A tryptophan on one of the target's helices lies over its beta sheet, close to where an 87-residue minibinder inserts a strand of its own. The target is a NIPSNAP family protein from Chryseobacterium. All structures here are computed, and every verdict on binding is a prediction drawn from a modeled interface.

Target: MYEISKENKQIFLDRFRDHALRIMKKYSFTIVSIWESEFNEKTEFVYLLEWKDENVMKTAWQGFMTDKEWKDIKMQTAKQYGNFVNEIEDRILKLTDFSPEKRLLK

Starting binder: QEVEITEEELYENSDFTAAYTNALVLISEGKGSSEKLAKSLAKEFKDDMKEETGVSEKNLTKILLRLLKEYEKNSKNMIVHLHFFNH

Predicted complex (target, then binder):
Amino acid sequence: MYEISKENKQIFLDRFRDHALRIMKKYSFTIVSIWESEFNEKTEFVYLLEWKDENVMKTAWQGFMTDKEWKDIKMQTAKQYGNFVNEIEDRILKLTDFSPEKRLLK
Amino acid sequence: QEVEITEEELYENSDFTAAYTNALVLISEGKGSSEKLAKSLAKEFKDDMKEETGVSEKNLTKILLRLLKEYEKNSKNMIVHLHFFNH
């Protein structure tokens, strides 16, 4: 959960940019935005997804997490650099009716 | 005899899960029919599903049609999902 070394951060970012985004697209992920942040001396990588509903989200995530190419890439990265992701958290958000934007993607 | 398959058994094949998820999206956008999508999915994955679960293409079509029609009939509420990867 806490601090990502500079070297491990770049390896994670490169893997996400070069592989995870492409494979997520295979499973109909719609990514709104991707951010980095420093908070309480922790490095966080944050991304926001939009889903038609919970059913689409569940089947997409199950497909992505069991995808052979993605599993192989994670295994190779762990073999070469060690395991460097400590914690994954997620939240489901609902737009309020007073939000300036009613949807995030066209 | 009818082979009964759970959704969990269907989702064990990740290529099927990718195609099935796309079918849900198409239905939610009004861009596909449950009937055509169920037939197309069953035809594409008939060999894999027969080998993995024993279900025939005909029965797979019936199962998928039921699932997709039920999905089409239910309300859809867009959700937004924020993910944090901490190290």

The binder's strand, residues 79 to 86, pairs with target strands on both sides, while its second helix rests against target helices. Changes are always to the binder, and three-letter names denote target residues unless stated otherwise. Each design is built on the incumbent, the best so far.

The first design changes asparagine 77 to tryptophan and phenylalanine 85 to tyrosine. The asparagine grazes Lys52 and Asp53; the phenylalanine packs against Phe12, Tyr47 and Ile88. With these changes, predicted binding weakens sharply. No reliable bound structure emerges, so either could be responsible.

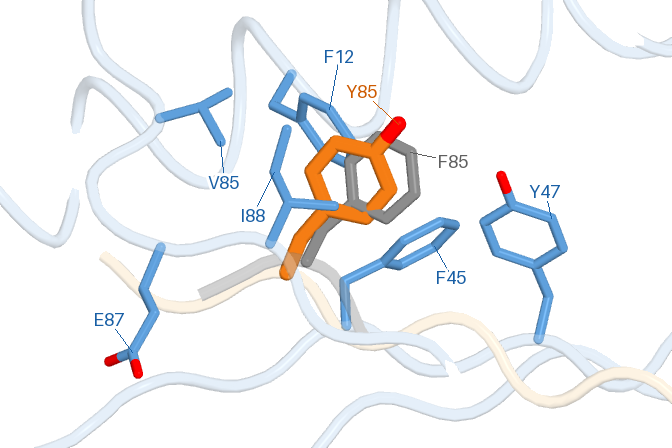
Phenylalanine 85 to tyrosine near Phe12, Tyr47 and Ile88, with the old side chain gray, the new one orange and target residues blue. Here and below, any dashes link polar atoms that lie close in one sampled model; a bond that most other predictions lack is treated as absent in the text.

Next come glutamate 29 to aspartate, at a salt bridge with Lys52, and asparagine 86 to histidine, beside Glu87. Swapped into the incumbent, the pair boosts predicted binding, and both are kept. Aspartate preserves the bridge, while histidine hydrogen-bonds to Glu44 and reaches Glu89. A hydrogen-bond donor plausibly suits this acidic patch, though neither change is tested alone.

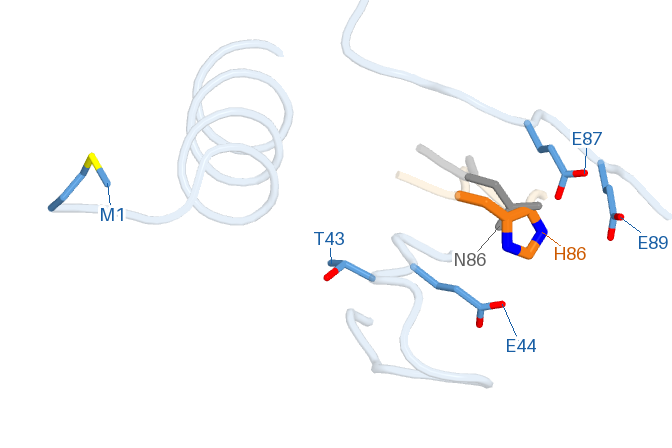
Asparagine 86 to histidine among Glu44, Glu87 and Glu89.

What is modeled now is valine 80 to methionine, against Leu48, Leu93 and Leu104, and it appears to leave binding unaffected. Methionine keeps these hydrophobic neighbors and adds Glu50, apparently to no advantage. Valine stays.

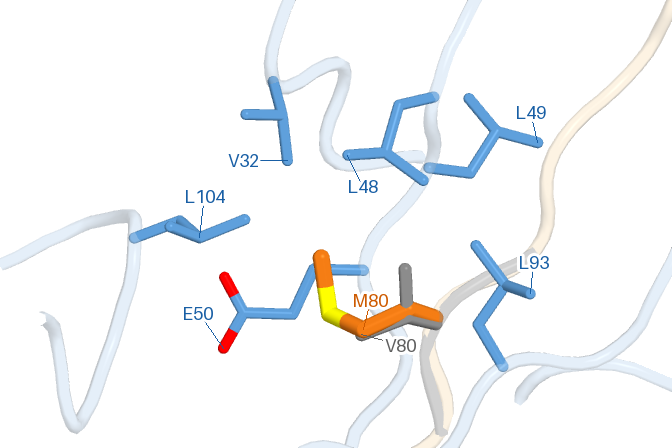
Valine 80 to methionine near Leu48, Glu50, Leu93 and Leu104.

Aspartate 29 to leucine alters the partner of Lys52, and lysine 76 to serine a loop residue resting on Asp53. According to the prediction, this variant binds far worse than the incumbent. Serine still touches Asp53, but leucine makes no lasting contact. The lost salt bridge is a likely cause, though removing a positive charge near Asp53 could also contribute.

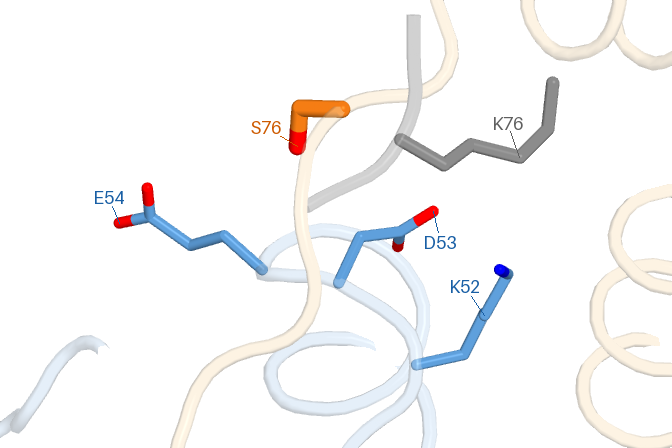
Lysine 76 to serine beside Lys52, Asp53 and Glu54.

Leucine 82 packs against Val46 and Leu48 and pairs its backbone with Arg91. With leucine 82 to phenylalanine, predicted binding weakens. The new residue only brushes the sheet and loses the backbone bond, suggesting that the ring is too bulky for the strand to sit properly.

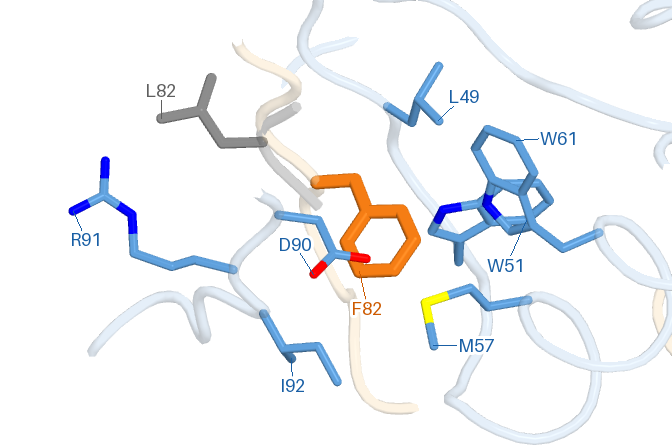
Leucine 82 to phenylalanine, shown with Leu49, Asp90, Arg91 and Ile92.

Asparagine 22 to threonine, at a glancing contact with Ser28, accompanies histidine 81 to methionine, at a hydrogen bond to Asp90. Swapped in, they do not alter predicted binding, and neither is kept. Threonine hydrogen-bonds to Ser28; methionine gives up the Asp90 bond, which the binder's histidine 83 takes over. These exchanges may balance out.

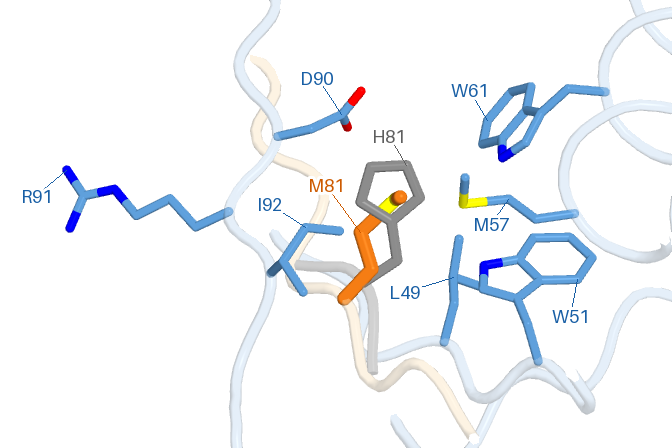
Histidine 81 to methionine among Leu49, Met57, Asp90 and Ile92.

Modeled next is leucine 82 to valine, again over Val46 and Leu48, and binding appears unaffected. Valine packs against Leu48 and Leu93 and retains the Arg91 backbone bond, so a smaller aliphatic side chain seems sufficient. The incumbent stands.

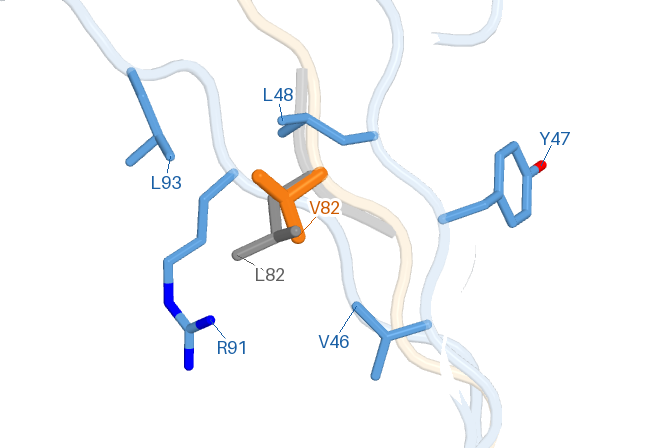
Leucine 82 to valine near Val46, Leu48, Arg91 and Leu93.

Asparagine 22 to lysine and asparagine 77 to glutamate replace residues that only skim the target, at Ser28 and at Lys52 and Asp53 respectively. The variant is predicted to bind better and becomes the incumbent. Lysine remains peripheral, while glutamate forms a salt bridge with Lys94. That bridge is the most visible gain, but its share is not isolated.

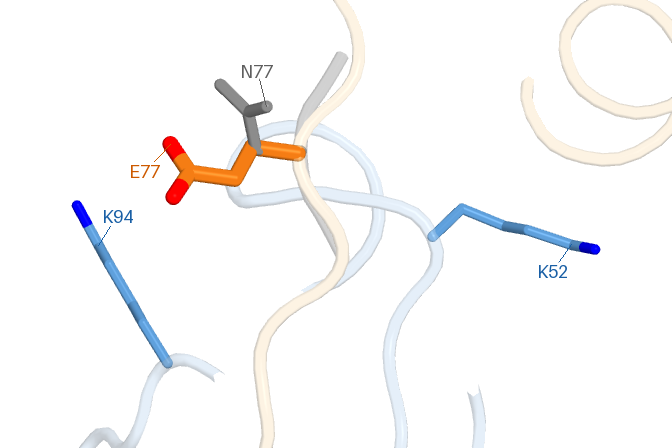
Asparagine 77 to glutamate with Lys52 and Lys94.

Threonine 21, on the second helix, hydrogen-bonds to Thr59 and packs against Ala60. With threonine 21 to serine, predicted binding falls steeply. Serine has a hydroxyl too, yet holds neither contact firmly. Threonine's methyl group probably both fills space and orients the hydroxyl.

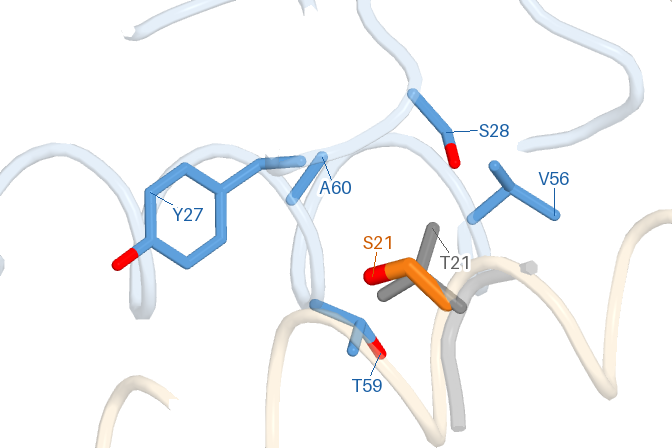
Threonine 21 to serine facing Tyr27, Thr59 and Ala60.

Isoleucine 79 to valine shortens a residue lying among Trp51, Met57 and Ile92, and comes with leucine 82 to valine, over Leu48 and Leu93. Together they leave predicted binding unchanged and are not adopted. Position 79 loses Met57, but both backbone bonds survive, which may explain the tolerance.

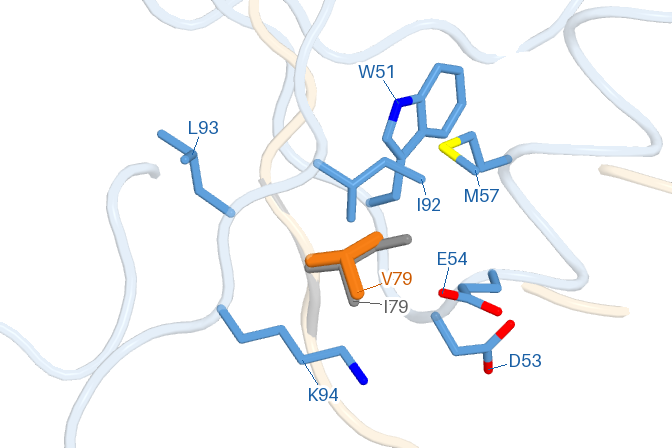
Isoleucine 79 to valine among Trp51, Met57 and Ile92.

Isoleucine 79 to valine returns with methionine 78 to proline, replacing a contact with Glu50, Leu95 and Arg103. In the model, binding again appears unaffected. Proline makes little contact and valine still pairs with Trp51, so the methionine's packing seems dispensable. The incumbent remains.

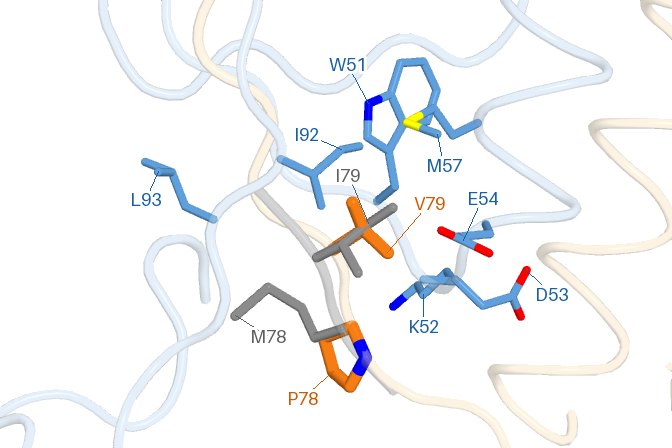
Isoleucine 79 to valine and methionine 78 to proline near Trp51, Lys52 and Ile92.

Aspartate 29 to tryptophan, opposite Lys52, is combined with histidine 87 to serine, where the terminal ring touches Lys9, Phe12 and Glu44. The prediction has this variant binding far worse. Tryptophan lies against Lys52 and Arg103 without a salt bridge, and serine holds only Thr43. Either the lost charge or the lost packing could account for it.

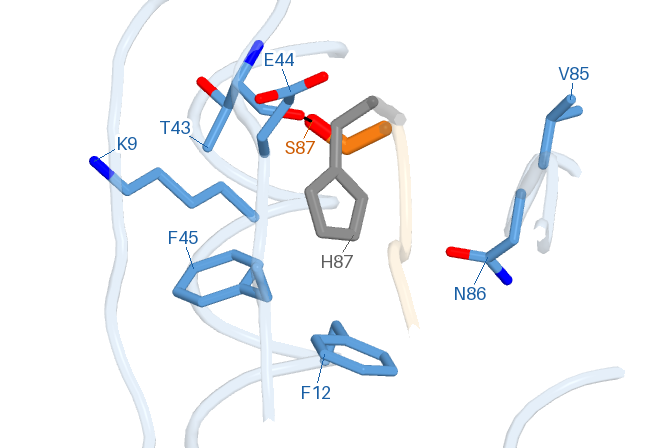
Histidine 87 to serine near Lys9, Phe12, Thr43 and Glu44.

The same contacts with Lys9, Phe12 and Glu44 are at stake in histidine 87 to phenylalanine. With this change, predicted binding improves, and it is carried forward. The ring retains those neighbors and also packs against Ser5, Asn8, Phe45, Phe84 and Val85. This pocket has aromatic and aliphatic walls, which likely suit a nonpolar ring better than histidine's polar one.

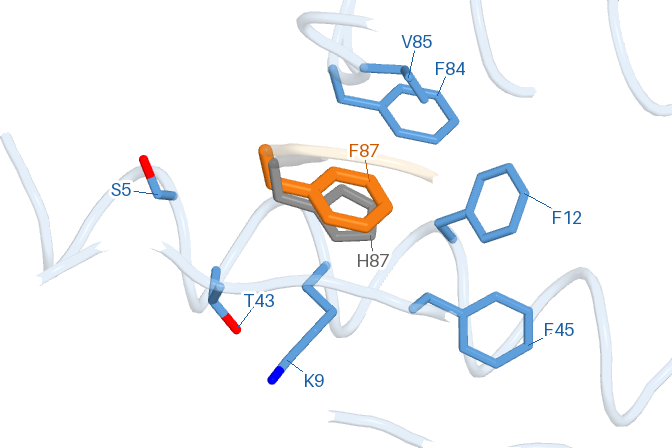
Histidine 87 to phenylalanine among Ser5, Phe12, Phe45, Phe84 and Val85.

Leucine 24 to arginine replaces packing against Asn55 and Val56, and glutamate 77 to methionine replaces the charged partner of Lys94. Swapped into the incumbent, they greatly impair predicted binding. Arginine hydrogen-bonds to Asn55 and Thr59, but the binder's threonine 21 loses its own bond to Thr59, and methionine cannot form a salt bridge. Arginine may unsettle the helix contact, though the effects cannot be separated.

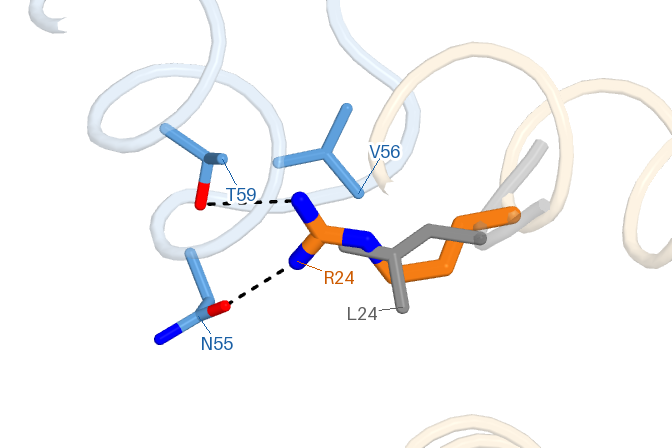
Leucine 24 to arginine beside Asn55, Val56 and Thr59.

What is modeled here is glutamate 77 to proline, at Lys94, with leucine 82 to glutamate, over Leu48 and Leu93, and it appears to impair binding severely. No dependable bound arrangement is found. A charge among leucines would be costly and proline could distort the loop, but both explanations are conjecture.

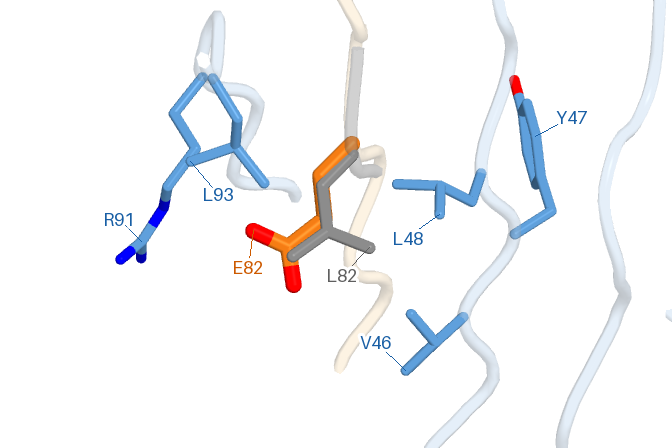
Leucine 82 to glutamate near Val46, Leu48 and Leu93.

Phenylalanine 84 to tyrosine, against Val46 and Glu89, joins phenylalanine 85 to leucine, against Phe12, Phe45, Tyr47 and Ile88. The variant is predicted to bind no differently and is not kept. Tyrosine still touches Val46, and leucine retains all four neighbors, so position 85 apparently needs no aromatic ring.

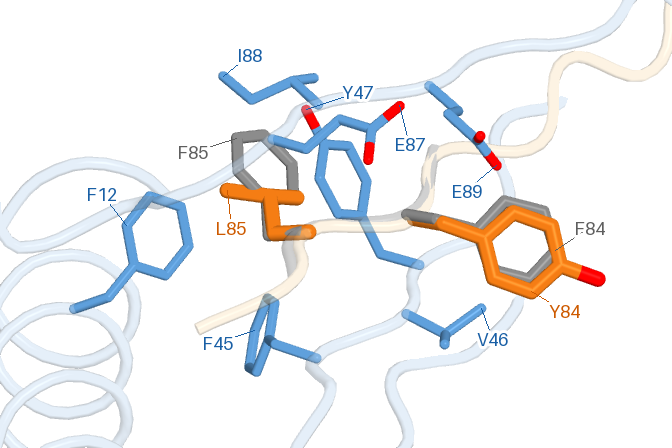
Phenylalanine 85 to leucine and phenylalanine 84 to tyrosine near Phe12, Val46, Tyr47 and Ile88.

With threonine 21 to isoleucine, at the contact with Thr59 and Ala60, predicted binding weakens drastically. Isoleucine packs against both and Tyr27 but offers no hydrogen bond, and other helix contacts slip. Taken with serine, this suggests that the site needs a hydroxyl and a compact branched shape together.

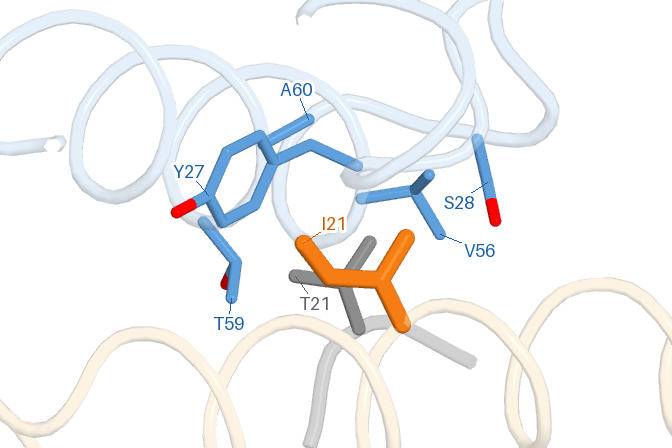
Threonine 21 to isoleucine facing Tyr27, Thr59 and Ala60.

Tyrosine 11, on the first helix, rests on Thr59 and Gln62. Swapped into the incumbent, tyrosine 11 to arginine strongly impairs predicted binding. Arginine scarcely reaches Gln62, and contacts along the second helix loosen. The flat ring probably braces this region in a way a flexible, charged chain cannot.

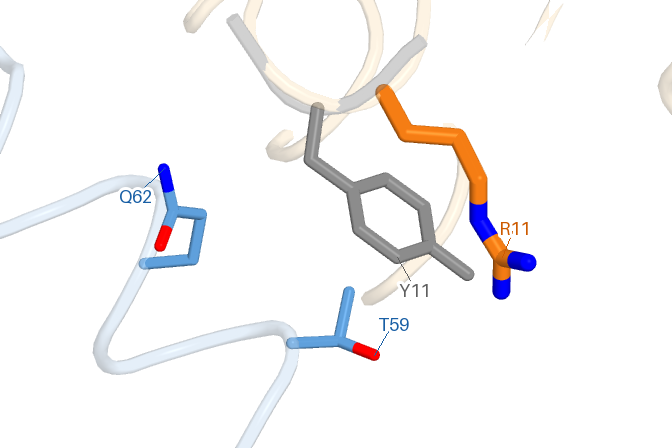
Tyrosine 11 to arginine beside Thr59 and Gln62.

Aspartate 29 to glutamate and glutamate 77 to aspartate alter the acids paired with Lys52 and Lys94. As modeled, binding appears unaffected, and the incumbent stays. Position 29 keeps its bridge, but the shorter aspartate misses Lys94, so that second bridge seems not to be essential.

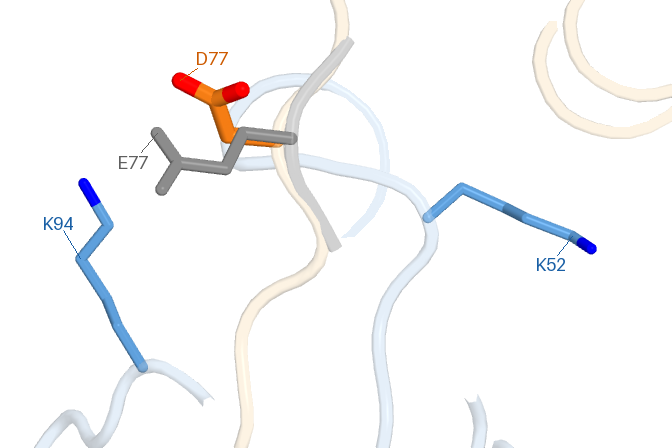
Glutamate 77 to aspartate with Lys52 and Lys94.

The best design overall carries glutamate 29 to aspartate, asparagine 86 to histidine, asparagine 22 to lysine, asparagine 77 to glutamate and histidine 87 to phenylalanine. It is predicted to bind far better than the starting binder, with a confidently modeled interface.

Final binder: QEVEITEEELYENSDFTAAYTKALVLISDGKGSSEKLAKSLAKEFKDDMKEETGVSEKNLTKILLRLLKEYEKNSKEMIVHLHFFHF

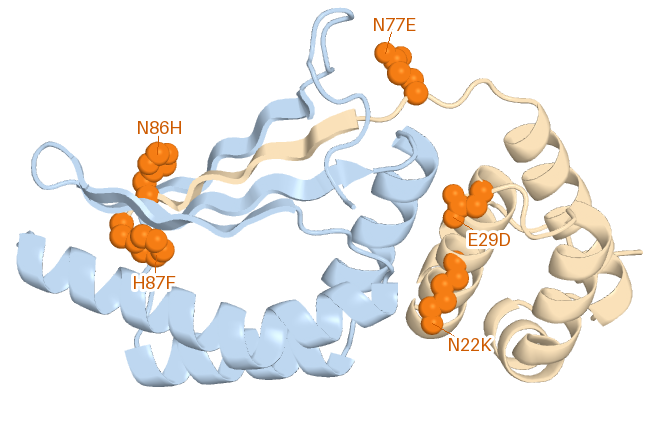
The final complex, with the target pale blue, the binder pale orange and side chains that differ from the start as orange spheres.

For this target, the predictions favor a fully paired binder strand with modest aliphatic side chains at 79, 80 and 82, a hydrophobic residue at 85, and phenylalanine at 87 in the pocket by Phe12. On the helical side they favor threonine 21 and tyrosine 11 against Thr59. Evidence from paired changes also supports either acid at 29 for Lys52, histidine 86 among the target's glutamates, leucine 24 against Val56 and, more tentatively, an acid at 77. They argue against an aromatic ring at 82, serine or isoleucine at 21 and arginine at 11, and less certainly against a charge at 24 or 82, a hydrophobic residue at 29 or a small one at 87.